The target is a blue copper protein-like protein from Solanales.

Target sequence: MASSSTTKFLCLFLILGLASPSLATEHVVGDLLGWNLLVDFNAWASARVFKVGDTLRFNYLPLVHNVVRLPNEASLLNCITDTKLFIDGSGSTSFALNQIGDFYFCSSLFTDCLLNLKMKVSVVA

Starting nanobody, numbered sequentially along the chain: QVQLVESGGGLVQAGGSLRLSCVVSGSVLIVIDMGWYRQAPGKQRELVAAIASTGRTYYVDSVKGRFTISKDNAKKTVYLQMNSLKPEDTADYFCNLRYYNGLLFDVWGQGTQVTVSS

All structures and binding outcomes here are computed predictions, and none has been checked by experiment.

## Trial 1: R98L

The nanobody's R98, in CDR3, forms a salt bridge with target D112, hydrogen-bonds to the backbone of target V64 and rests against target F110. What does R98L do?

Computed binding goes down sharply, and the nanobody can no longer be placed reliably on the target. Leucine supplies neither the charge nor the hydrogen bond, which probably explains the loss. The starting sequence remains the working design.

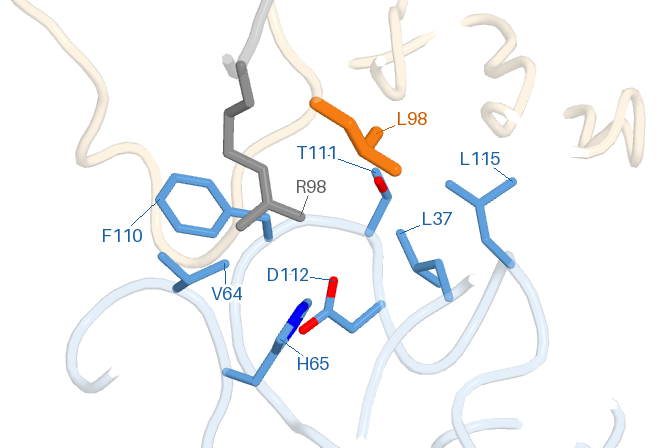
R98L laid onto the earlier pose, with the old side chain gray, the new one orange and target residues, including V64, F110 and D112, blue. Throughout, dashed lines are the polar contacts of just the one model drawn; the text goes by what most predictions agree on, which may be fewer bonds.

## Trial 2: D106N

D106, in CDR3, only grazes target F110. Does removing its charge with D106N matter?

The replacement is predicted to strengthen binding and joins the working design. N106 still only grazes F110, while binder R56 gains a contact with target L115. A neutral amide may sit more comfortably beside an aromatic ring than a carboxylate does.

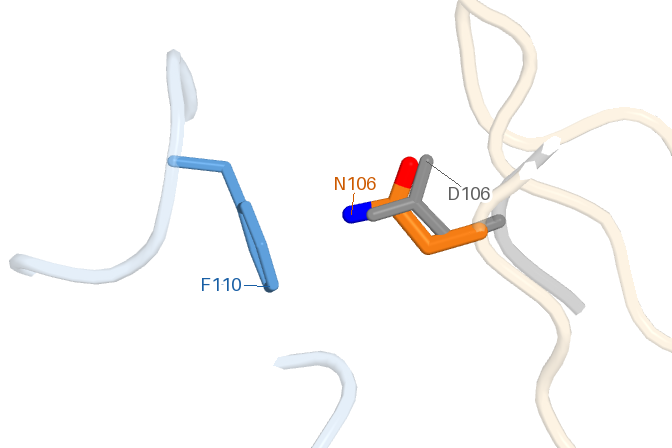
D106N beside target F110.

## Trial 3: D33I

In CDR1, D33 hydrogen-bonds to target T111 and touches target L115, but lies near the like charge of target D112. Is D33I a good trade?

It is expected to hurt badly, and no dependable binding arrangement emerges. Losing the hydrogen bond and adding branched bulk may outweigh any relief from repulsion.

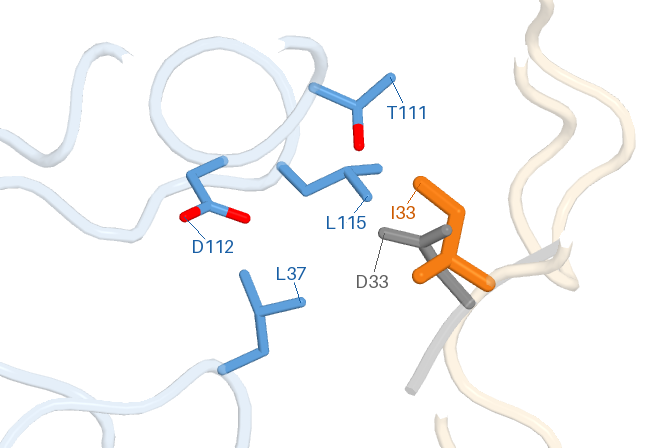
D33I with target L37, T111, D112 and L115.

## Trial 4: I32F and Y100G

I32 in CDR1 lies against target V64, and Y100 in CDR3 against target L61. What happens when I32F enlarges one side chain and Y100G removes the other?

Computed binding falls steeply, leaving the complex uncertain. Phenylalanine may crowd the site, or glycine may cost packing and loosen the loop; the trial cannot separate the two.

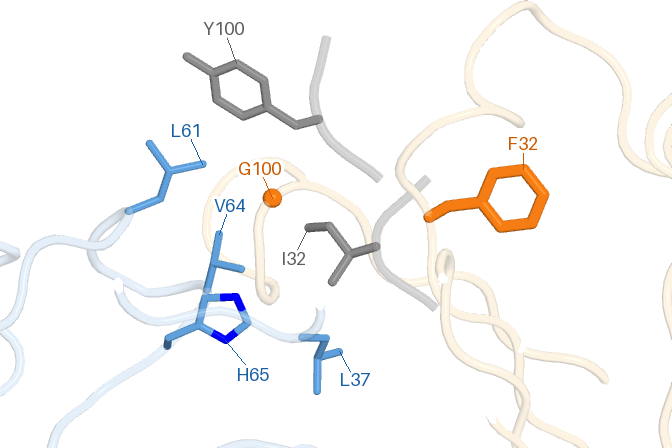
I32F and Y100G laid onto the earlier pose, near target L61 and V64.

## Trial 5: R98M

Methionine is long and flexible, like arginine. Can R98M stand in for the arginine's contacts with target V64, F110 and D112?

The replacement is predicted to weaken binding greatly, with no trustworthy fit to inspect. Since leucine and methionine both fare poorly, the arginine's charged, hydrogen-bonding tip is probably what counts.

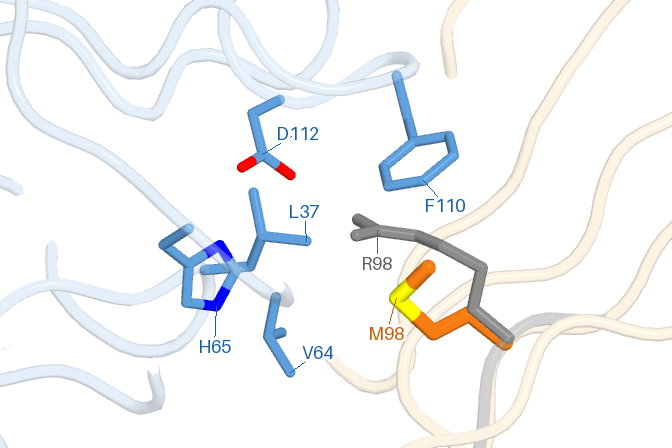
R98M laid onto the earlier pose, near target V64, F110 and D112.

## Trial 6: F105T and N106D

In CDR3, F105 has no consistent contact with the target, and N106 just brushes target F110. How does the design respond to F105T with N106D?

Computed binding goes far down, and the nanobody's placement becomes unclear. N106D undoes an earlier gain, and F105 may support the loop's shape, but direct contacts do not explain so large a drop.

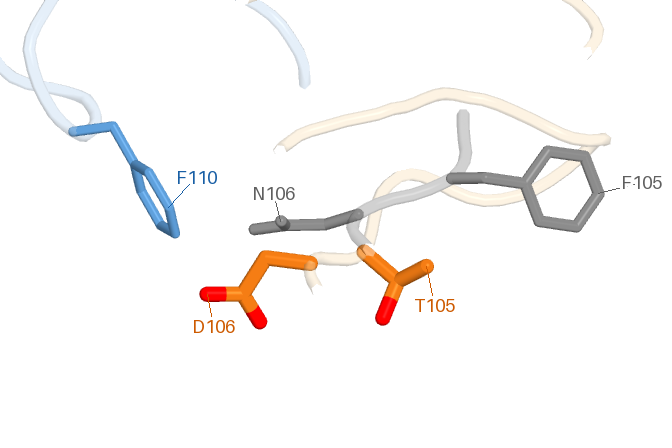
F105T and N106D with target F110.

## Trial 7: I51Q and Y100F

I51 in CDR2 lightly touches target L115, while binder Y100 leans on target L61. What comes of pairing I51Q with Y100F?

The pair is expected to hurt. Q51 keeps the light touch, but F100 leaves L61 and merely skims target V64. Binder R56 gains hydrogen bonds to the backbones of target V39 and N116, while binder R98 loses its bond to V64. Binder A50 and L104 also lose their packing with target T111 and L63, respectively. The interface seems to shift, and either replacement could be responsible.

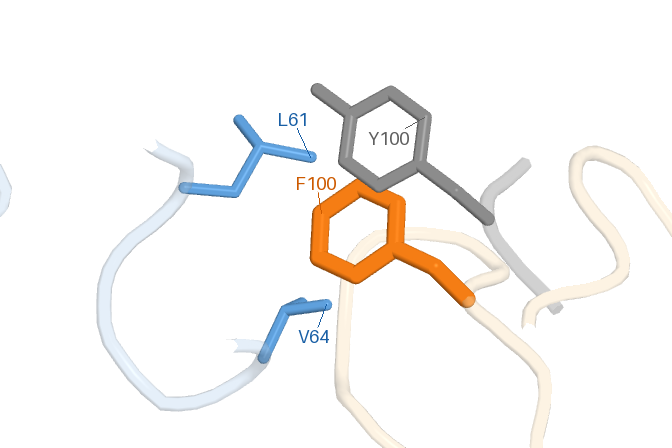
Y100F with target L61 and V64.

## Trial 8: L104F

L104, in CDR3, sits against target L63 and V64. How does a ring fare here, with L104F?

Computed binding goes up, and F104 enters the working design. It contacts target V64 and F110, and the like-charge approach between binder D33 and target D112 disappears. The broader, aromatic side chain probably suits this hydrophobic patch because it reaches F110.

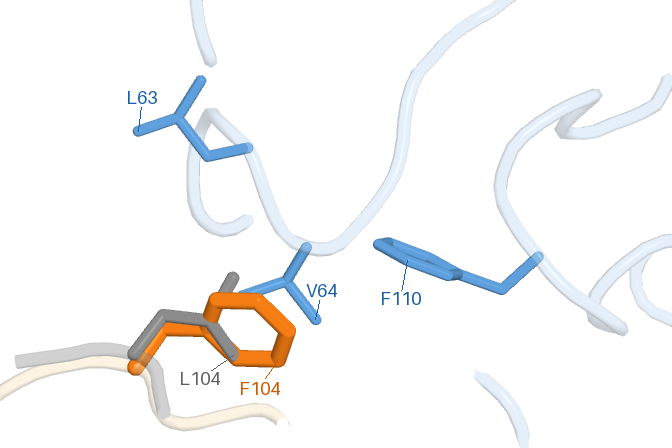
L104F with target L63, V64 and F110.

## Trial 9: T57I

T57, in CDR2, makes only glancing contact with target L115. What is the effect of the more hydrophobic T57I?

It is predicted to weaken binding. I57 makes the same glancing contact, and binder D33 again lies close to target D112. The added hydrophobic surface apparently buys no packing, though the local contacts do not explain the decline.

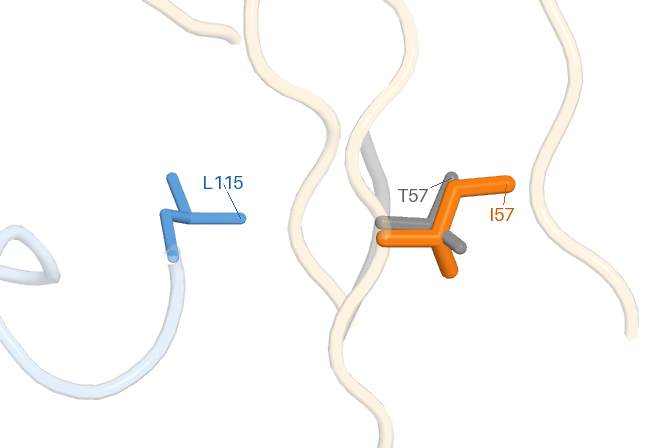
T57I beside target L115.

## Trial 10: T54N

T54, also in CDR2, rests on target L38. Does T54N change the prediction?

Computed binding stays about level, so the working design keeps T54. N54 exchanges the L38 contact for a hydrogen bond to the backbone of target L37, and binder A52 gains contacts with target L37 and L115. The gains and the loss may cancel.

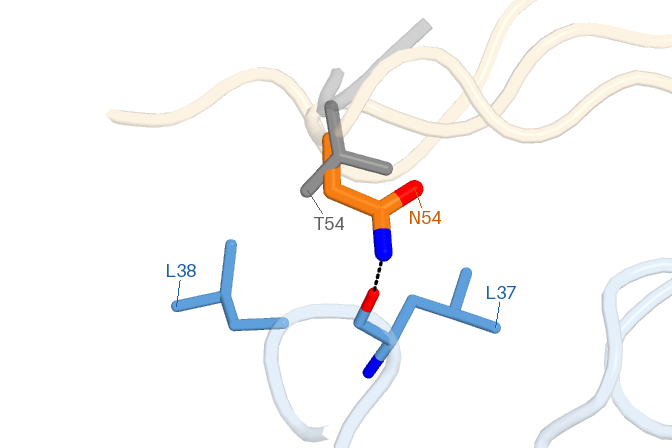
T54N with target L37 and L38.

## Trial 11: N106D

Binder N106 still has only slight contact with target F110. What does N106D do by itself?

Computed binding goes down. D106 touches F110 just as lightly, binder A52 gains contact with target L115, and binder D33 is once more near target D112. Together with trial 2, this suggests that the neutral side chain suits position 106 better than the acidic one.

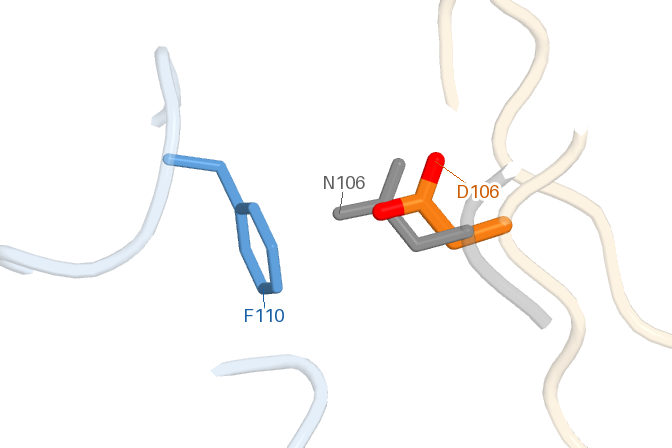
N106D beside target F110.

## Trial 12: D33S and Y100L

Binder D33 hydrogen-bonds to target T111 and contacts target L115, and binder Y100 meets target L61. What if both shrink, through D33S and Y100L?

The pair is predicted to strengthen binding, and both pass into the working design. S33 lightly touches target L37, T111 and L115, while L100 keeps the L61 contact. Binder A52, F104 and N106 gain packing against target L115, L63 and F110, respectively, although binder R56 and R98 lose hydrogen bonds to the target backbone. Smaller side chains and less negative charge may let the surfaces settle together, but neither replacement can take the credit alone.

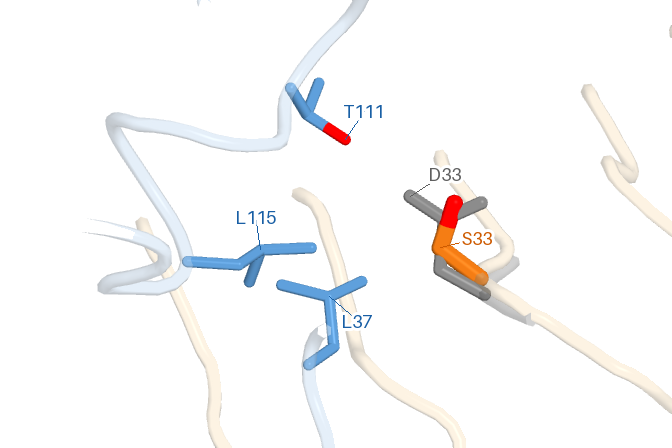
D33S with target L37, T111 and L115.

## Trial 13: S33H

Binder S33 only skims target L37, T111 and L115. Is there a place for the larger side chain of S33H?

The replacement is expected to hurt severely, and the predicted complex becomes unreliable. As with isoleucine earlier, the likely problem is too much bulk in a tight space.

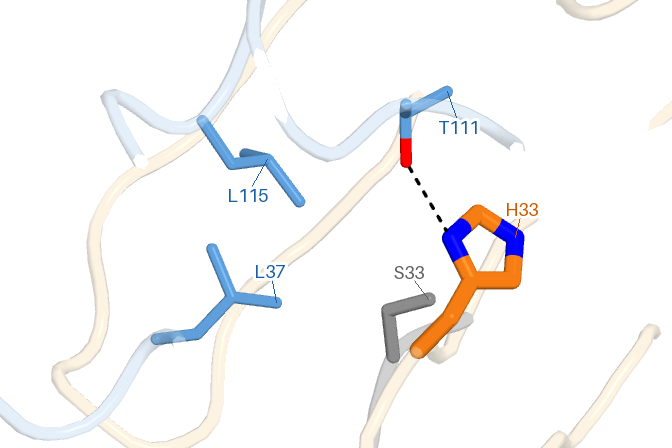
S33H with target L37, T111 and L115.

## Trial 14: Y58S

Y58, in CDR2, lies against L114 in a target helix. How much difference does Y58S make?

Computed binding drops a long way. S58 still contacts L114, so the contact pattern alone does not explain it. Serine presumably covers much less of the leucine than a tyrosine ring does.

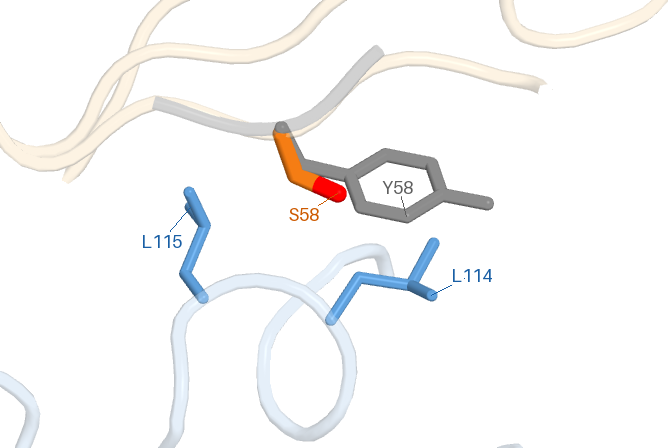
Y58S with target L114 and L115.

## Trial 15: S33I and R56S

Binder S33 brushes target L37, T111 and L115. R56, in CDR2, contacts target L115 and N116 and hydrogen-bonds to the latter. Where do S33I and R56S lead?

Together they are predicted to weaken binding greatly, and no clear docking remains. Isoleucine at 33 has already fared poorly, so the cost of losing the arginine cannot be judged separately.

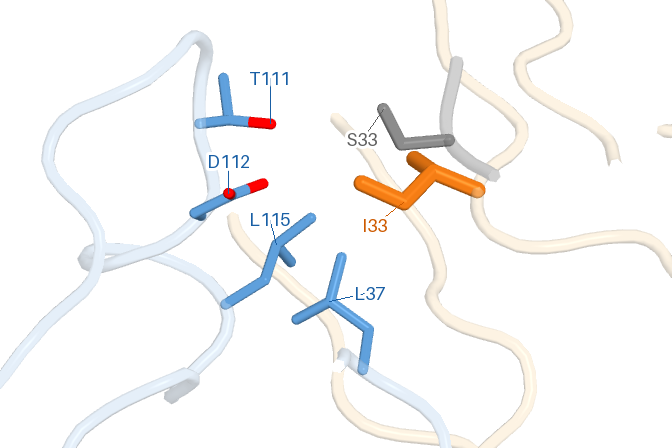
S33I with target L37, T111, D112 and L115.

## Trial 16: L100I

Binder L100 rests against target L61. Does moving its branch point with L100I matter?

Computed binding is essentially unchanged, and L100 stays. I100 meets the same target leucine, suggesting that either aliphatic shape serves.

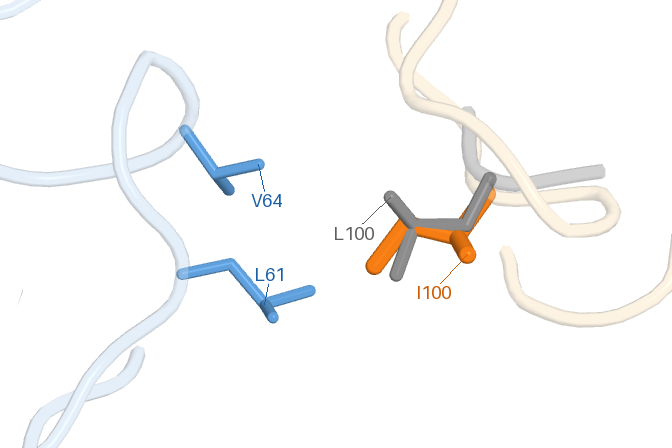
L100I with target L61 and V64.

## What the predictions favor

The best design overall comes from trial 12. It carries D33S, Y100L, L104F and D106N, with a confidently modelled interface and computed binding far above that of the start.

Final sequence: QVQLVESGGGLVQAGGSLRLSCVVSGSVLIVISMGWYRQAPGKQRELVAAIASTGRTYYVDSVKGRFTISKDNAKKTVYLQMNSLKPEDTADYFCNLRYLNGLFFNVWGQGTQVTVSS

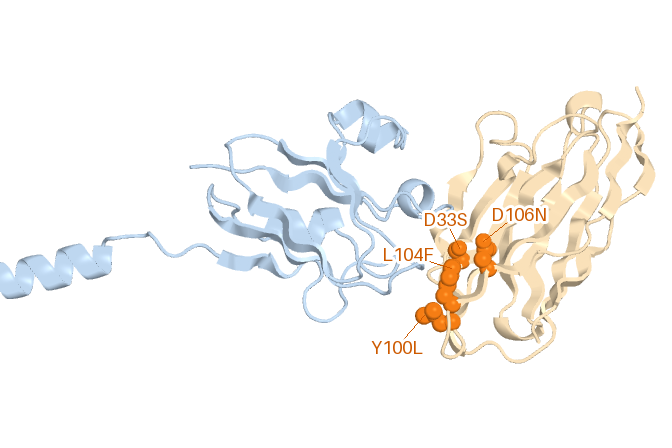
The final complex, with the target pale blue, the binder pale orange and side chains that differ from the start as orange spheres.

The predictions favor a binder that covers the target's hydrophobic loop and helix residues while pairing a positive charge with target D112. In CDR3, that means arginine at 98 for the salt bridge, phenylalanine at 104 against target L63, V64 and F110, leucine or isoleucine at 100 against target L61, and neutral asparagine at 106 beside F110.

In CDR2, they favor a tyrosine ring at 58 over target L114. Binder R56 meets target L115 and N116, and binder L47, A50 and A52 together cover target T111 and L115, though none of these is tested alone. Position 54 accepts threonine or asparagine, and the best design has a small, neutral serine at 33 in CDR1.

The predictions argue against hydrophobic substitutes for R98, bulky residues at 33, serine at 58, isoleucine at 57 and aspartate at 106.